A tyrosine at the end of a β-strand marked the binding site on the target, an acyl-ACP thioesterase N-terminal hotdog domain-containing protein from Flavobacteriales. All structures and effects described here were predicted by a structural model and remain unverified by experiment.

Target sequence: MSLVYEKQIKVTEEHIDQNNHVNNVQYVHWVEEIAAEHWDLLKHKTEYENDAWMLLDHHIRYKKQVYLDDVITVKTYPQAPEGAKQPRKVEFYCHDELVVDSSTLWILFDTETKKIKRLEGNWLEGLAGEIDENYI

Starting minibinder, 76 residues: QVFTYPIDGYGVYLLITEDDDGTYDLGYFVEEDDDDDGDLRPVLSLTVTAATFAEMMANPDELRKLAKVALRQALN

In silico complex, binder last:
Amino acid sequence: MSLVYEKQIKVTEEHIDQNNHVNNVQYVHWVEEIAAEHWDLLKHKTEYENDAWMLLDHHIRYKKQVYLDDVITVKTYPQAPEGAKQPRKVEFYCHDELVVDSSTLWILFDTETKKIKRLEGNWLEGLAGEIDENYI
Amino acid sequence: QVFTYPIDGYGVYLLITEDDDGTYDLGYFVEEDDDDDGDLRPVLSLTVTAATFAEMMANPDELRKLAKVALRQALN
């Protein structure tokens, strides 16, 4: 819970496709954007600030359509790491219903050594406490 | 069913399957750069309702845009 990043998106004409709802490709871009935004907030508090995340896999489920002038609440959070792999969720809500969800799988890459960097299973626990303390 | 998108000298492949609940999975695969063994890497998959699937099949430009997104993801 304490590592949940959230924002709202107002749907405008630029998001709407020829079928008069939010374009399916637009959600893929939003997933990437919100993950990057969340990392930008966290990275300075970690030992991994200068490391790079590589996207290994993206699975996205489209459950309900969203329309012009709707407001989407987007939530993203990392899940427990699996060795070198870091799962992340992105959830899109409209009218309090889950309309789209995304599961991404990331790997941390040490840009100096050119090797995959293994995460400690508890690396997120320290961040959760620090983020809560600094969040006003 | 399999679709092929040659983009920037790479092959991007779309595999479409139907689930028992009537939803569709659109899986995008990208050729490995090593080229000579034909390995395909899964990089992006979408699960959509039947109604959304019908719209997507009527809009080949969207399917191609997703193939471009999959390629960009595979090359990062």

The binder's fourth strand paired with the target through backbone hydrogen bonds to H58, I60 and that tyrosine, Y62. Its first helix reached the target's N19, H21 and Q65, and its second met N24, V25, E32 and L55. Each mutant was made from, and compared with, the best design so far.

With D to S at position 37, predicted affinity stayed put. Neither residue made steady contact with the target from this binder loop. A hydrogen bond to the target's H59 shifted from binder T47 to S45, and binder N76 settled against the target's M54, without net benefit. The starting design was retained.

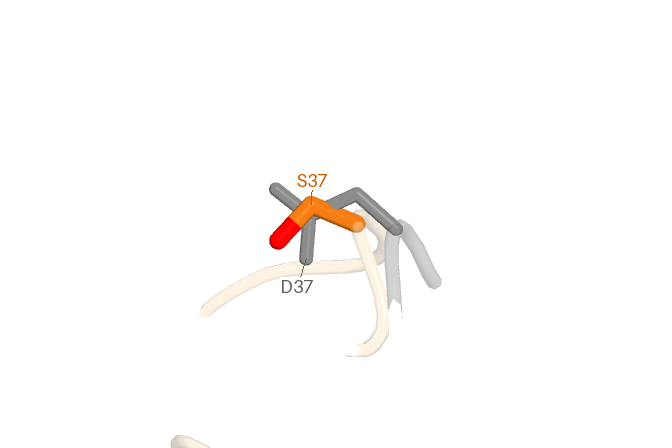
D to S at position 37, with the old side chain in gray and the new in orange; target residues, blue in the close-ups, were too distant to draw here. Here and below, any dashes link polar atoms that lie close in one sampled model; the text goes by what most predictions agree on, which may be fewer bonds.

For the mutant with R to E at position 72, binding was expected to be far weaker. The arginine, on the second helix, had formed a salt bridge with the target's E32, whereas glutamate made no lasting contact. Reversing the charge probably replaced attraction with repulsion, and the swap was dropped.

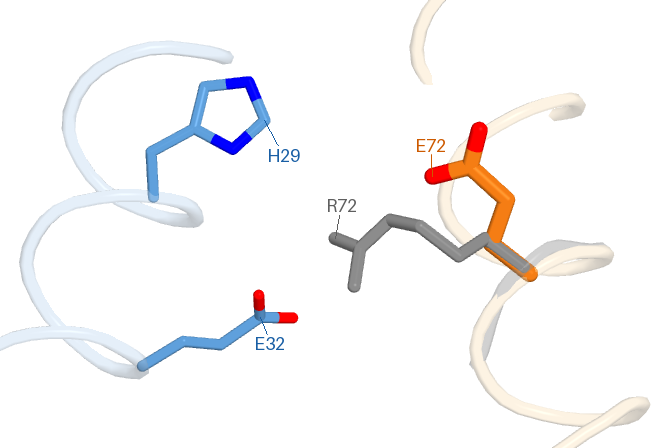
R to E at position 72, with target H29 and E32.

L to I at position 66 was tried, and modelled binding held steady. Both side chains rested against the target's V25 from the second helix, suggesting that moving a branch at equal size mattered little. Leucine stayed.

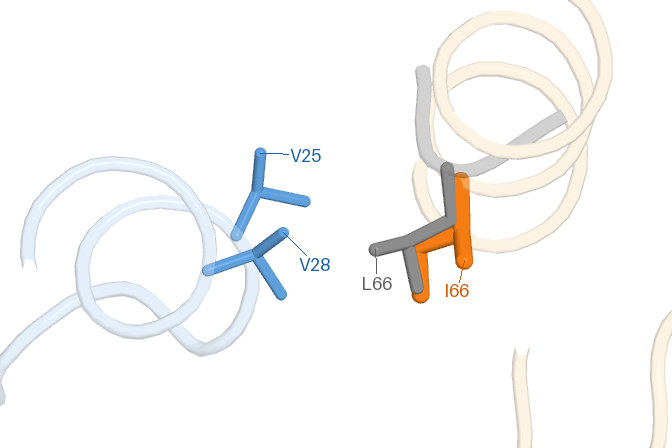
L to I at position 66, with target V25 and V28.

With N to D at position 59, computed affinity was about unchanged. The binder's loop asparagine had only grazed the target's Q18, while aspartate hydrogen-bonded to it. The bond to the target's H59 again moved from binder T47 to S45. Competition from water may have limited the value of the new loop bond, and the swap was not kept.

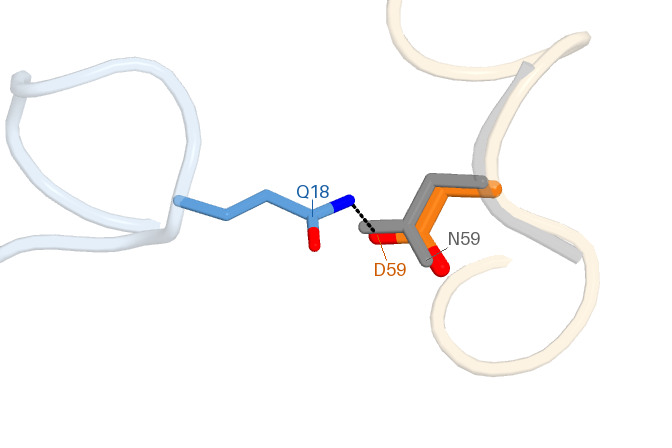
N to D at position 59, with target Q18.

For E to Q at position 55, the prediction was weaker binding. This first-helix glutamate had lain against the target's N19 and H21 and hydrogen-bonded to H21. Glutamine preserved the bond and the N19 contact but lost the packing against H21. Since the two are similar in shape, the negative charge may have mattered, and glutamate was retained.

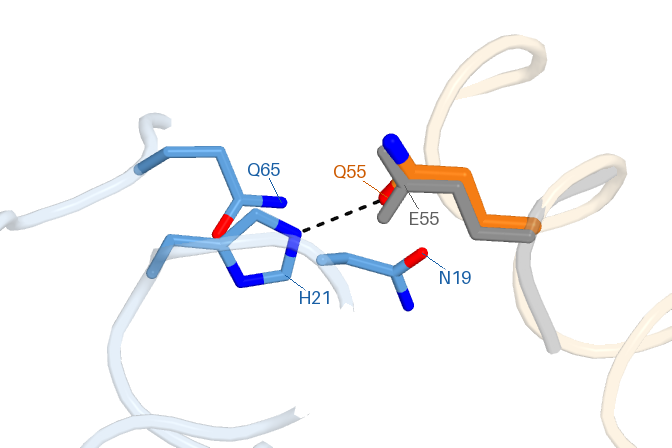
E to Q at position 55, with target N19, H21 and Q65.

S to H at position 45 was tried with E to R at position 55, and modelled binding dropped sharply. Histidine preserved the strand's backbone bonds, added a hydrogen bond to the target's D57 and leaned on its H59. Arginine still touched the target's N19 but lost H21 altogether. That loss was a plausible cause, although the swaps were not separated. Neither was kept.

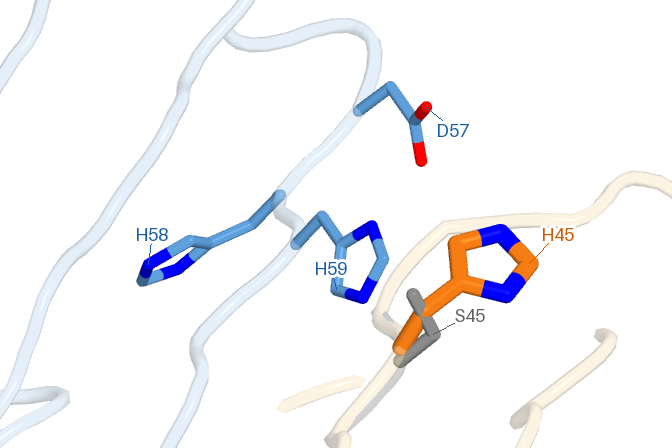
S to H at position 45, with target D57, H58 and H59.

With L to Y at position 46 and E to D at position 55, predicted affinity fell steeply, and the binder could not be placed reliably. The strand's leucine had nestled against the target's I60 and Y62, where tyrosine may have been too bulky. Aspartate may also have been too short to reach the target's H21. Both swaps were discarded.

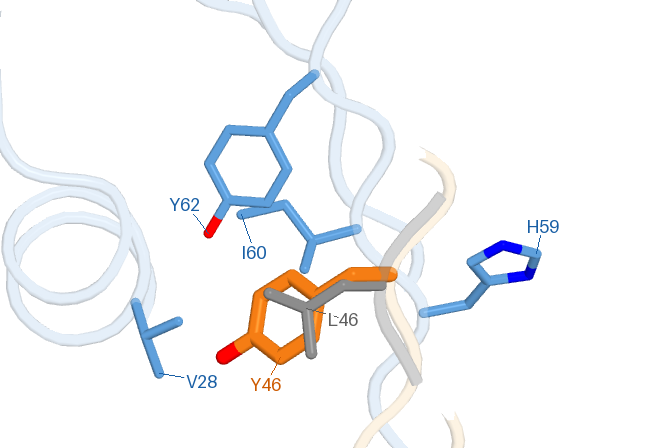
L to Y at position 46, overlaid on the earlier design's pose, with target V28, H59, I60 and Y62.

For the mutant with L to F at position 66, binding was expected to be stronger. Leucine had touched only the target's V25, while phenylalanine covered N24 as well, so the broader ring probably filled this patch better. Binder T49 and E62 gained packing against the target's K63 and N24, respectively, while binder E55 lost its packing against H21. This mutant became the best design so far.

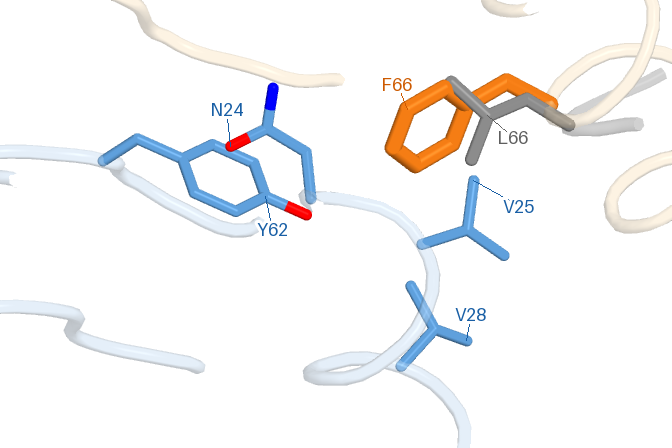
L to F at position 66, with target N24, V25, V28 and Y62.

M to H at position 56 was tried with F to N at position 66; modelled binding dropped greatly, and no dependable pose emerged. The first-helix methionine had only brushed the target's N24. Replacing the ring that covered N24 and V25 with a small polar group seemed the likelier cause, though histidine could have contributed. The pair was rejected.

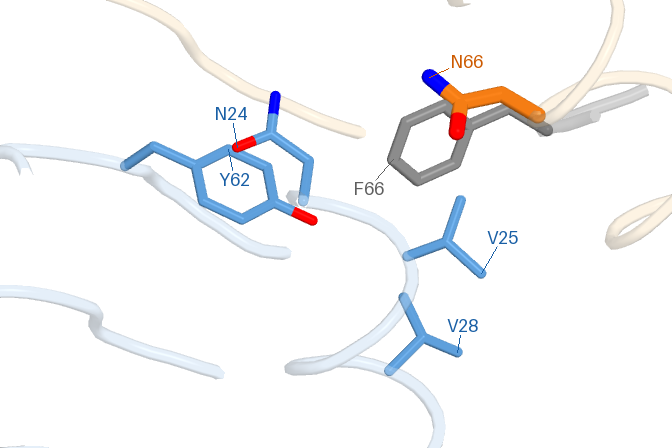
F to N at position 66, with target N24, V25, V28 and Y62.

With L to Y at position 44 and R to I at position 72, computed affinity decreased heavily, and the binding geometry became uncertain. The strand's leucine had rested on the target's H58. Isoleucine could not form arginine's salt bridge with the target's E32, which may have been enough to explain the loss, leaving tyrosine's effect unknown. Neither swap was carried forward.

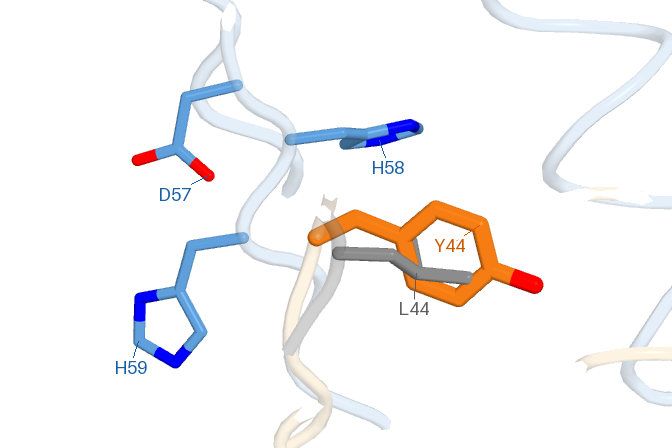
L to Y at position 44, overlaid on the earlier design's pose, with target D57, H58 and H59.

For T to Y at position 47 together with N to Q at position 76, stronger binding was predicted. Tyrosine maintained threonine's backbone pairing, its hydrogen bond to the target's H59 and its contact with R61, and also lay against H59. At the binder's C-terminus, asparagine had scarcely reached the target's M54 and L55; the longer glutamine packed against both and hydrogen-bonded to the L55 backbone.

Elsewhere, binder S45 gained contact with the target's H59, while binder L46, T49 and E62 lost packing against the target's I60, K63 and N24, respectively. Either swap could have supplied the gain. Both joined F66 in the best design so far.

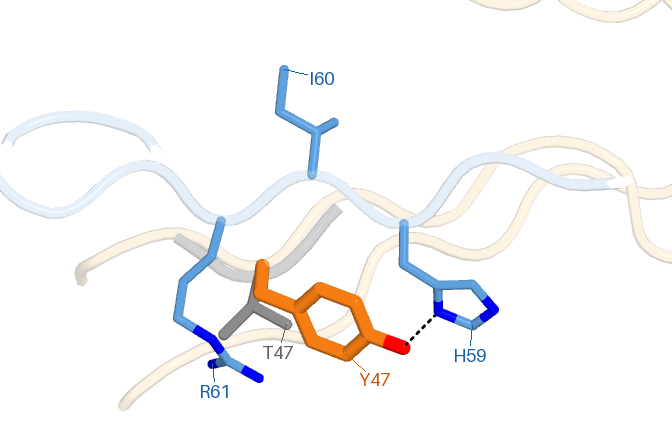
T to Y at position 47, with target H59, I60 and R61.

K to V at position 65 was tried, and modelled binding remained level. From the second helix, valine packed against the target's V25, which lysine had only skimmed. The added contact may have been redundant beside binder F66, and lysine stayed.

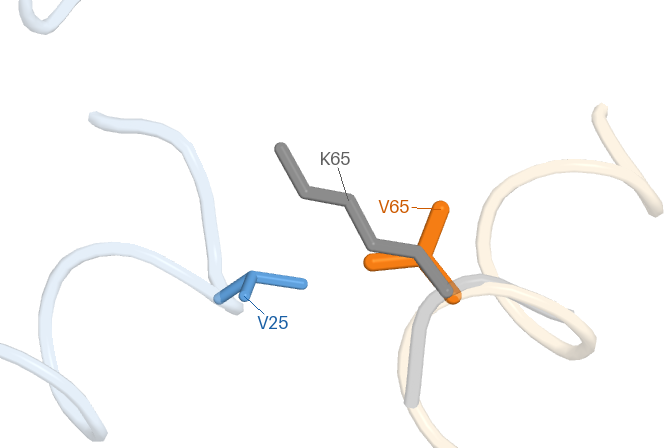
K to V at position 65, with target V25.

With V to A at position 43, predicted affinity hardly moved. Both residues bonded to the target's H58 through the strand backbone, which presumably made the side chain unimportant. Valine was retained.

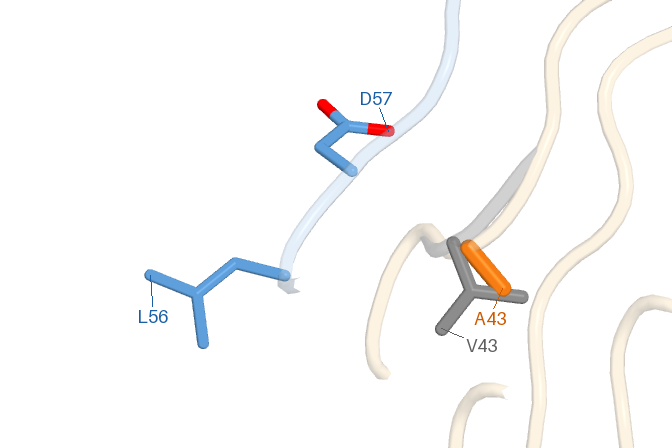
V to A at position 43, with target L56 and D57.

For the mutant with E to H at position 55 and F to W at position 66, much weaker binding was expected. Histidine lost the bond to the target's H21 and barely reached N19. Tryptophan extended the contact from the target's N24 and V25 to V28, and binder V69 met V25. However, binder L46 and V48 left the target's Y62, and binder T52 lost its bond to Q65. An oversized ring, the missing glutamate or both may have shifted the binder. Neither swap was kept.

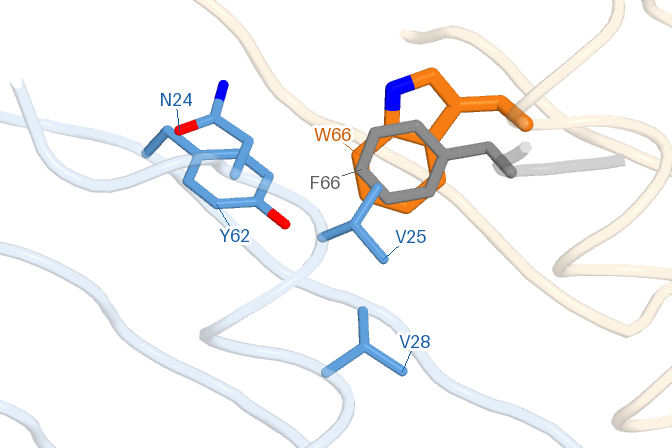
F to W at position 66, with target N24, V25, V28 and Y62.

Y to F at position 47 was tried, and computed binding held steady. Phenylalanine lost the hydrogen bond to the target's H59 but retained the backbone pairing and the packing against H59 and R61. The hydroxyl therefore appeared dispensable, though tyrosine stayed.

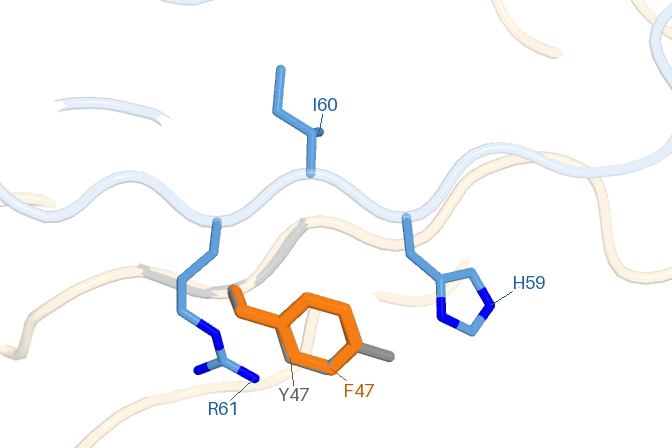
Y to F at position 47, with target H59, I60 and R61.

With E to L at position 62, predicted affinity stayed about the same. This second-helix glutamate had hydrogen-bonded to the target's N24 but sat near the like-charged D17. Leucine merely grazed the target's N23 and V25. Relief from repulsion may have offset the lost bond, and the swap was not adopted.

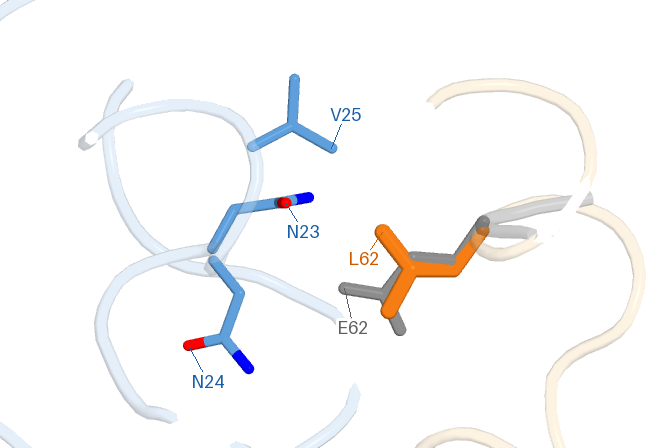
E to L at position 62, with target N23, N24 and V25.

The best design overall carried T to Y at position 47, L to F at position 66 and N to Q at position 76. It had a confidently modelled interface and was predicted to bind better than the starting design.

Final sequence: QVFTYPIDGYGVYLLITEDDDGTYDLGYFVEEDDDDDGDLRPVLSLYVTAATFAEMMANPDELRKFAKVALRQALQ

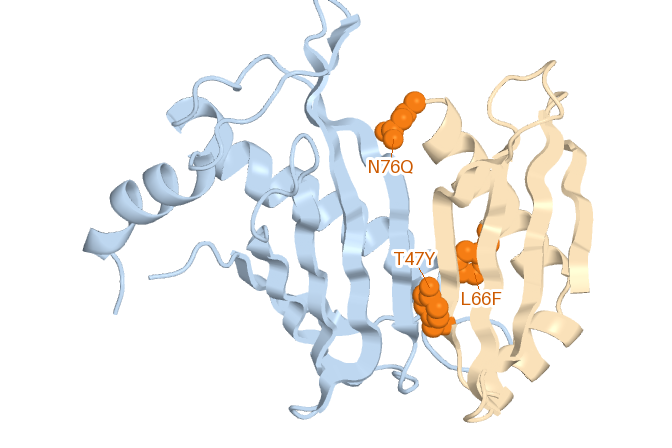
The final complex, with the target in pale blue, the binder in pale orange and the side chains that differ from the start as orange spheres.

Overall, the predictions favored a binder strand paired with the target's H58, I60 and Y62, supported by nonpolar L44, L46 and V48. Around it, they favored arginine at binder position 72 opposite the target's E32, glutamate at 55 beside N19 and H21, and phenylalanine at 66 over N24 and V25. An aromatic ring at 47 against the target's H59 and R61, and glutamine at 76 against M54 and L55, were favored as a pair. Binder positions 37, 43, 59, 62 and 65 tolerated the swaps tried.

The clearest changes to avoid were reversing the charge at 72 and giving up glutamate at 55. Tyrosine at 44 or 46, histidine at 45 or 56, and asparagine or tryptophan at 66 also warranted caution, although each appeared only in a double mutant and none could be blamed alone.